# Mutating a minibinder against a BED-type domain-containing protein

Target, a BED-type domain-containing protein: MAMKKKPPVMTECEVKVRGRWLPCTLFEALVERSELMRCKYCHGPVQALKESSTGARAHIEHLQSHPGCRFPVSKFCGVESKHPLALK

Starting minibinder: NDDEPPPPGETEEQAEARKERRYQRRRRIVRESILAVVDLPLSAEEKIRAAARLLHRSYPGLSLSVLEDHFANHYDFSNPARLRAQARALQ

Predicted complex (target, then binder):
Amino acid sequence: MAMKKKPPVMTECEVKVRGRWLPCTLFEALVERSELMRCKYCHGPVQALKESSTGARAHIEHLQSHPGCRFPVSKFCGVESKHPLALK
Amino acid sequence: NDDEPPPPGETEEQAEARKERRYQRRRRIVRESILAVVDLPLSAEEKIRAAARLLHRSYPGLSLSVLEDHFANHYDFSNPARLRAQARALQ
Repeated sequence: MAMKKKPPVMTECEVKVRGRWLPCTLFEALVERSELMRCKYCHGPVQALKESSTGARAHIEHLQSHPGCRFPVSKFCGVESKHPLALK
Repeated sequence: NDDEPPPPGETEEQAEARKERRYQRRRRIVRESILAVVDLPLSAEEKIRAAARLLHRSYPGLSLSVLEDHFANHYDFSNPARLRAQARALQ
């Protein structure tokens, strides 16, 4: 029997609370989807997506991909850098 | 309803207050779900599933697997004393 290994997905991000960027779990991101959120690595804007009816996992993804971010793994160029649209 | 739009004409101060109330409500519900199961004669995995079912009552638009992962990844259900301390940190 062969098991298929799924690539890792982003399940944490940051949300701005009282002028500070704080850790934000996937559960929290899914509850507050209208909030401005950023990737904890490149600081680019992100959104949370629910699992699909076809089995895609719930996760956090960039609104615009950045090859300098470790997520998504398939597009990462190998050298980390801040997103061109990084939120401060 | 989590998808409800903000009130029209909301000031920035009102928006922050609404976000703070939603944040505090969410933390309270999570705390209550943990405390409801912390002392039950169940395994850590069974407590996680039970807490997720309780949280699901307030967030039925999210799947049980998402809620179970939240509890498994962020709380130590194998250690009741630590779990209580984590729950008490939620306000």

Every structure and outcome here is a computed prediction, and none was measured in a laboratory.

## Binder positions 26 and 70

The first mutant was D2S/D3H/R26W/H70E. Binder R26 had packed on target V31 and salt-bridged target E32, while H70 lay against target T25 and F27. D2 only grazed the target, and D3 had no lasting contact. Predicted binding dropped. W26 spread over target F27, E28 and V31 but offered E32 a hydrogen bond in place of the salt bridge. E70 hydrogen-bonded to target T25, yet sat near the like charge of E28. Both changes plausibly made the binder a poorer match for this acidic patch.

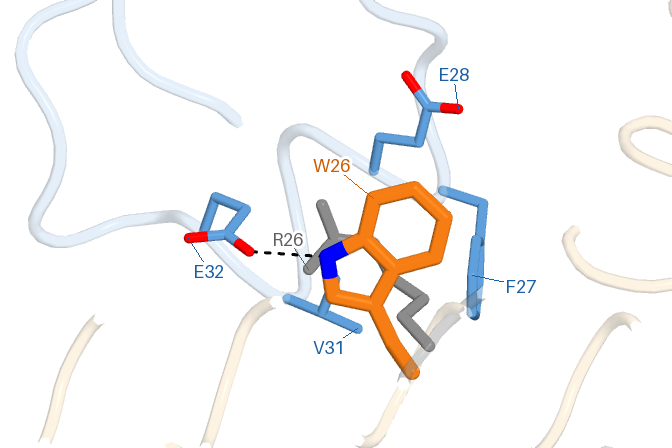
R26W beside target F27, E28, V31 and E32, with the old side chain gray, the new one orange and target residues blue. These views use one predicted model apiece and draw its polar contacts as dashes; the description keeps to bonds found in a majority of the models.

D2E/H56Q/H70F/A89R again replaced the histidine on target T25 and F27, along with residues that had little or no contact. Binding probably deteriorated. F70 packed on the same partners and the other new side chains stayed clear of the target, so the contacts did not explain the loss.

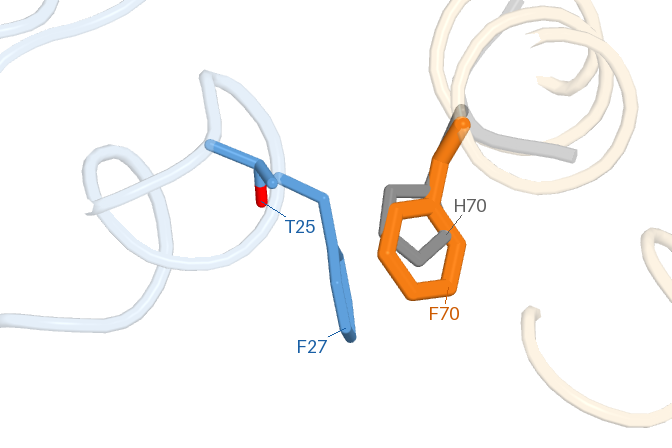
H70F with target T25 and F27.

R26Y/H74N removed the arginine paired with target E32 and a histidine that rested on target T25. The binder was predicted to be far looser than the current lead, still the starting design. It could not be placed reliably on the target, leaving no contacts to interpret and no way to separate the mutations.

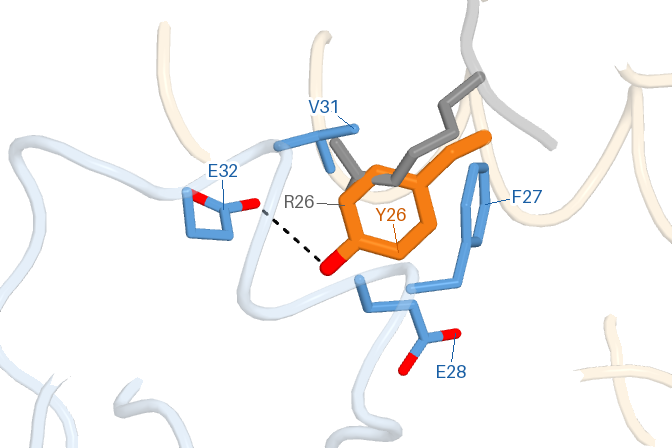
R26Y with target F27, E28, V31 and E32.

K19R/E20D/H70F/A72D altered the salt bridges from binder K19 to target E35 and from E20 to target R18, as well as H70 and the non-contacting A72. It was expected to weaken the complex. R19 lost hold of the target, D20 merely packed on R18, and F70 kept the histidine's partners. Preserving charge had not preserved the ion pairs, perhaps because side-chain reach and shape also mattered.

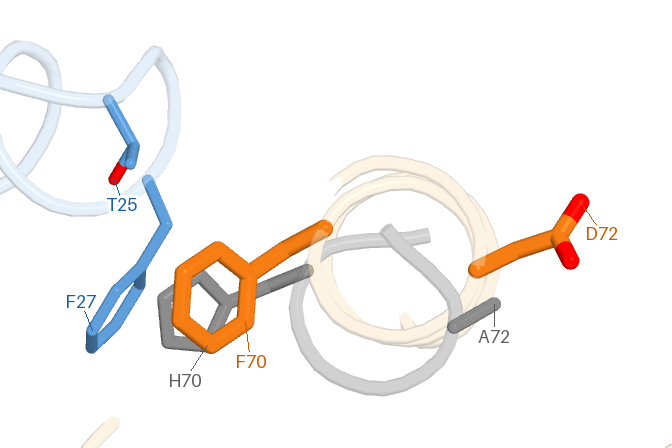
H70F and A72D, with target T25 and F27 drawn.

D3A/H70F paired the same replacement over target T25 and F27 with a mutation away from the interface. Modelled binding fell. A3 touched nothing, F70 packed as before, and binder R22 even gained a salt bridge to target E35. As the common element of these losses, F70 was the likely culprit, though its contacts gave no reason.

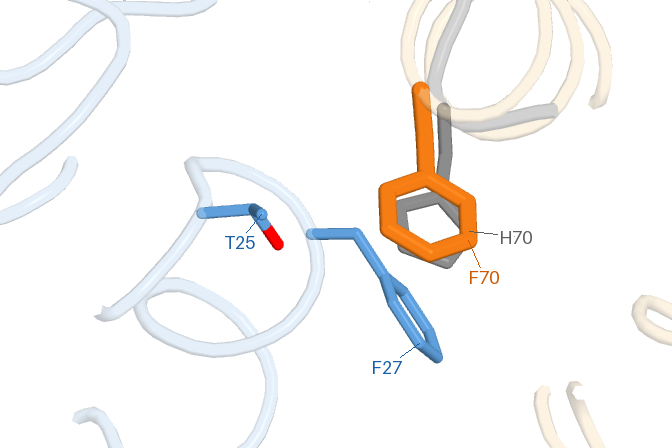
H70F against target T25 and F27.

## The surface around target F27

D2V/R26Y/L62F/L67F changed the peripheral D2, the salt-bridging R26, and the leucines that packed on target F27, with L62 also reaching target L30. Binding probably deteriorated severely, and no trustworthy arrangement of the chains emerged. Larger rings may have crowded F27, but Y26 had already appeared in a similar collapse without them.

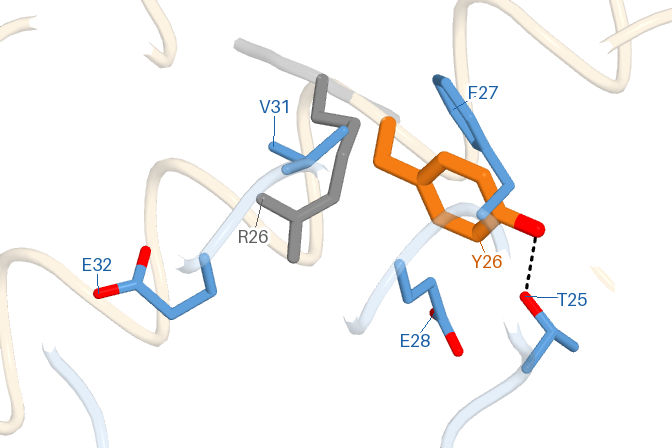
R26Y with target T25, F27, E28, V31 and E32.

R22K/H70S replaced the binder arginine at 22, which salt-bridged target E32, and the histidine over target T25 and F27. The binder was predicted to be far tighter, and this became the current lead. The small S70 hydrogen-bonded to the backbone of target F27 while still packing on that residue, and K22 had no persistent contact. The binder also shifted: E16 gained a hydrogen bond to the backbone of target R18, and E20 packed on target V17 and R18, while G61 lost its bond to target K50. This reseating of helix 1 may have supplied the gain, which could not be assigned to either mutation alone.

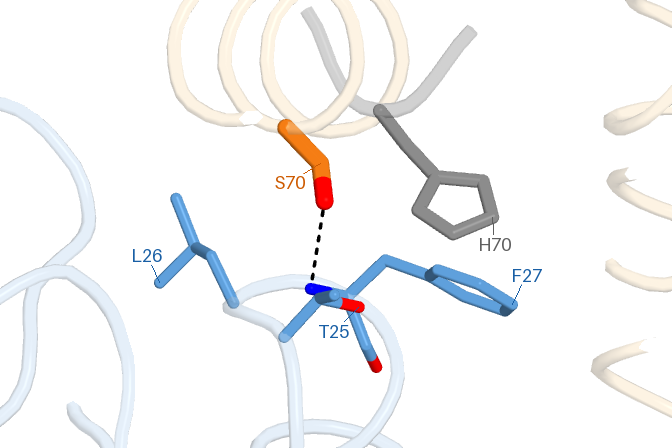
H70S with target T25, L26 and F27.

L55R/D69E, made on the new lead, changed a leucine packed on target F27 and an aspartate that brushed target L26 and R57. It was expected to weaken the complex greatly, and the predicted docking became unreliable. Putting a charge into the nonpolar packing around F27 seemed the likelier cause, though D69E was not tested separately.

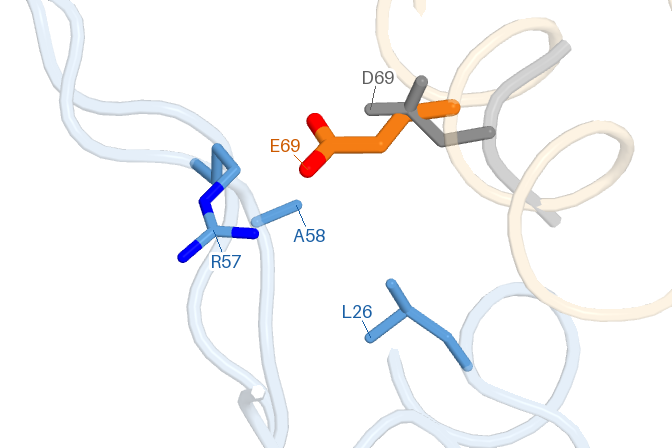
D69E with target L26, R57 and A58.

## Helix 1 and the target's charged surface

Next came Q24H/R27K/S70H/N73D. Binder Q24 had no regular partner, R27 salt-bridged target E28, S70 bonded to the backbone of target F27, and N73 packed on target T11. Predicted binding rose, and this mutant took over as the current lead, retaining K22. K27 kept the salt bridge, packed on E28 and hydrogen-bonded to the backbone of target P23. H70 returned to target T25 and F27, H24 made no contact, and D73 only skimmed target T11. K22 now paired with target E32, although R26 lost its salt bridge to E28. The lysines' polar contacts were a plausible source of the improvement, and serine at 70 was evidently dispensable in this setting.

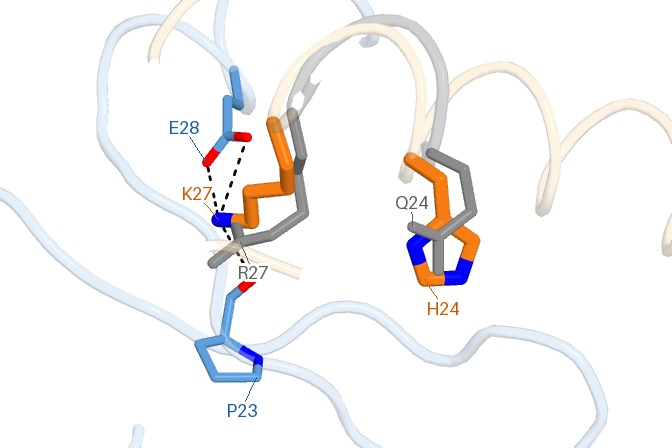
R27K and Q24H, with target P23 and E28 drawn.

E20D/R26F shortened a glutamate that bridged target R18 and R20, and replaced the arginine now packed on target E28 and V31. Binding probably worsened. D20 kept the salt bridge to R18 but not to R20. F26 covered target F27, E28, V31 and E32, while binder K27 stopped packing on E28. The broader aromatic contact apparently did not repay the lost ion pair and positive charge.

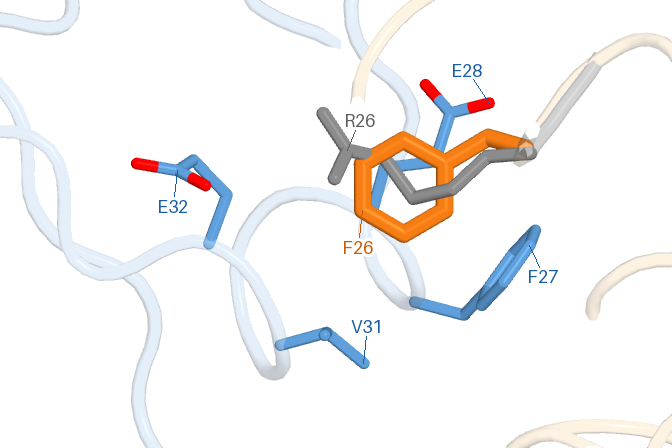
R26F with target F27, E28, V31 and E32.

E16D/K22L/Y23K/H70V touched much of the interface. Binder E16 had bonded to the backbone of target R18, K22 paired with target E32, and H70 lay on target T25 and F27. Y23 packed on target V15 and L22 and hydrogen-bonded to the backbone of target P23. The binder was predicted to be far looser, with no dependable binding geometry. Lysine would be a poor substitute for a ring on that nonpolar strand surface, but any of the mutations could have contributed.

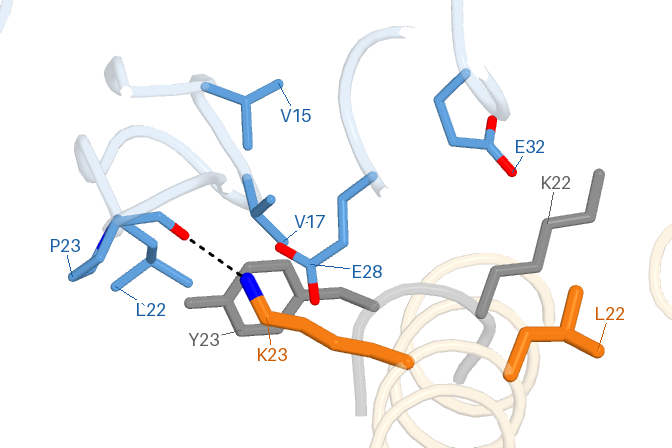
Y23K and K22L with target V15, V17, L22, P23, E28 and E32.

E16A/H70N removed the glutamate bonded to the backbone of target R18 and swapped the histidine on target T25 and F27. It was expected to leave the complex about as strong, and the current lead stayed. A16 hardly reached R18, whereas N70 hydrogen-bonded to T25 and still packed on F27. Binder H74 also gained a bond to the backbone of target T11. Either E16 contributed little, or the new contacts offset its loss.

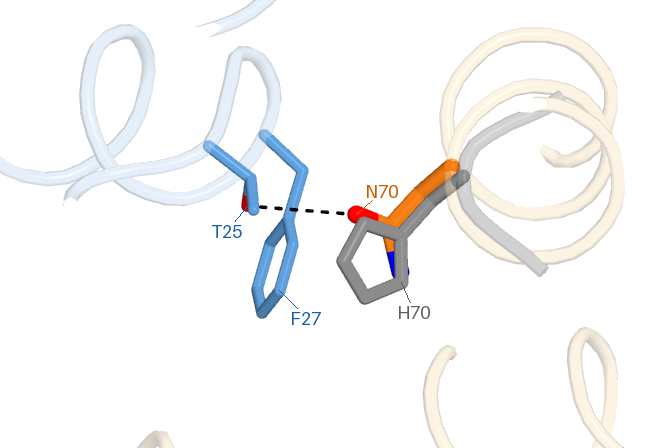
H70N with target T25 and F27.

E20D/R26M/S63T/D73N changed the partner of target R18 and R20, the arginine on target E28 and V31, a serine hydrogen-bonded to target E51, and an aspartate grazing target T11. Modelled binding fell sharply. T63 kept its hydrogen bond and M26 packed on target F27, E28 and V31, but D20 and N73 were out of contact. The unchanged binder Y23 also lost target V15, L22 and P23, suggesting that this stretch of helix 1 had come away from the strands.

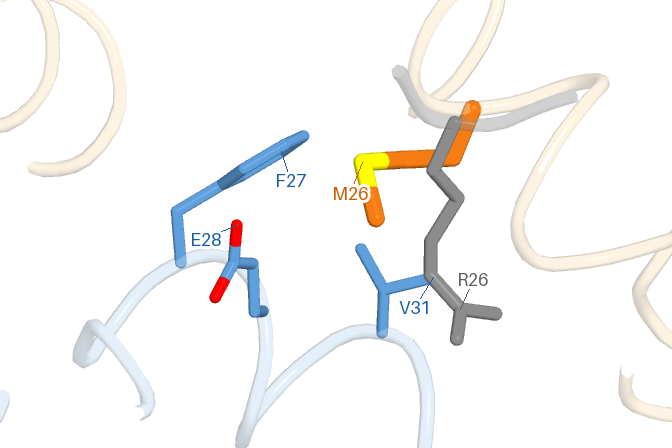
R26M with target F27, E28 and V31, the old binder laid onto the new pose.

## The target helix and the binder's connecting loop

R26D/H70Q reversed the charge lying on target E28 and V31 and replaced the histidine on target T25 and F27. Binding probably declined. Q70 hydrogen-bonded to both T25 and the F27 backbone, but D26 sat close to target E32, and binder K19 lost its salt bridge to target E35. Repulsion between the carboxylates was the simplest explanation.

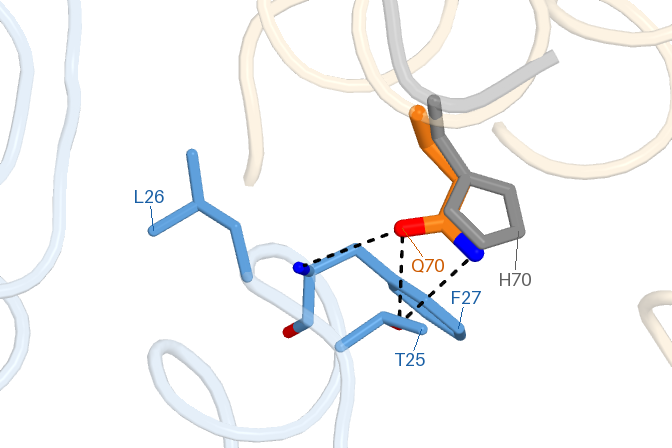
H70Q with target T25, L26 and F27.

E16Y/K22L/R26T/S63P replaced the binder residues contacting target R18, E32, E28 and V31, and E51, respectively. The binder was predicted to be looser than the current lead. Y16 and L22 only brushed their old partners, T26 packed on target F27, and P63, with no hydroxyl, made no lasting contact. Binder S65 lost its hydrogen bond to target E51 too. The cost probably reflected these accumulated polar losses.

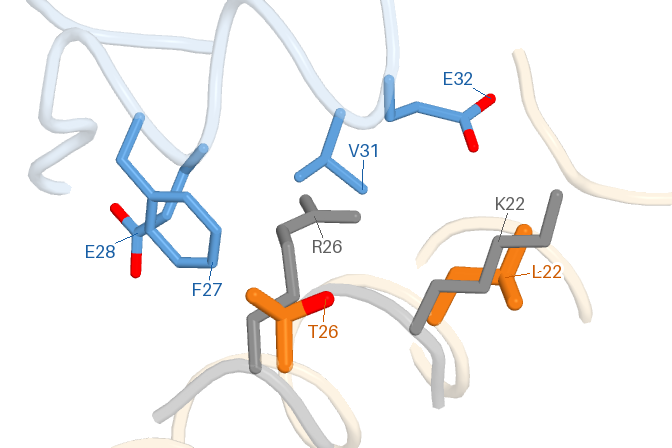
R26T and K22L with target F27, E28, V31 and E32.

L62R/L67D put charges in place of leucines that both packed on target F27. It was expected to weaken the complex substantially. R62 lay on target L30 instead, D67 scarcely touched F27, and binder V66 lost F27 as well. Salt bridges from binder K19 to target E35 and from E20 to target R20 also disappeared. Disrupting the hydrophobic cluster seemed to have unsettled the wider interface.

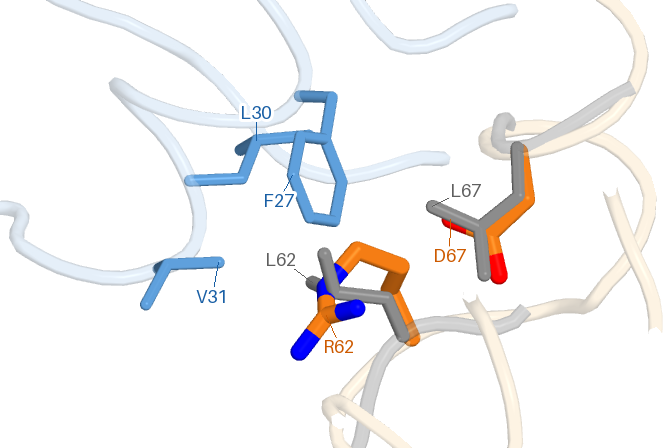
L62R and L67D with target F27, L30 and V31.

## The interface as a whole

The best design was the Q24H/R27K/S70H/N73D mutant. It differed from the start by R22K/Q24H/R27K/N73D, position 70 having returned to histidine. Its interface was modelled with confidence, and its predicted binding was far stronger than the starting design's.

Final minibinder: NDDEPPPPGETEEQAEARKERKYHRRKRIVRESILAVVDLPLSAEEKIRAAARLLHRSYPGLSLSVLEDHFADHYDFSNPARLRAQARALQ

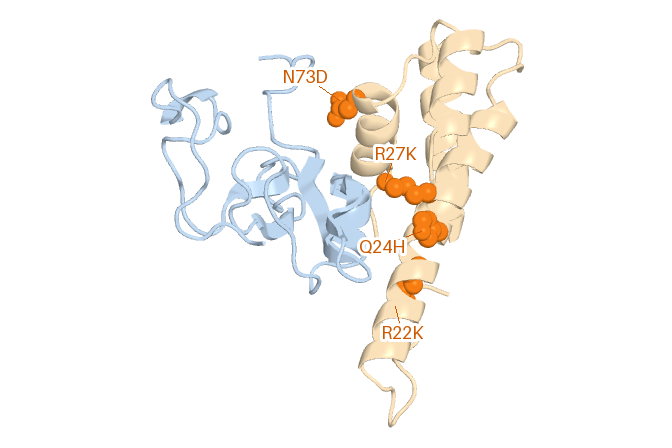
The final complex, with the target pale blue, the binder pale orange and side chains that differ from the start as orange spheres.

The predictions favored a nonpolar cradle for target F27, built from binder V30, L55, Y59, L62, V66 and L67. Every mutant that put a charge or a larger ring at one of its leucines fared far worse. Binder Y23 supplied further packing on target V15 and L22.

Around that core they favored complementary charges: lysines at binder 19, 22 and 27 for target E35, E32 and E28, and glutamate rather than aspartate at 20 for target R18 and R20. Hydroxyls at binder 63 and 65 served target E51, D69 paired with target R57, and H74 rested on target E12 and T25. At 70, histidine, serine and asparagine all appeared in competitive designs, whereas phenylalanine, valine, glutamate and glutamine appeared only in weaker ones. No mutant replacing R26 matched its lead, whether the substitute was aromatic, aliphatic, polar or acidic, so the predictions favored keeping that arginine and avoiding acids near target E28 and E32. Because mutations always came in groups, these preferences remained inferences about individual positions.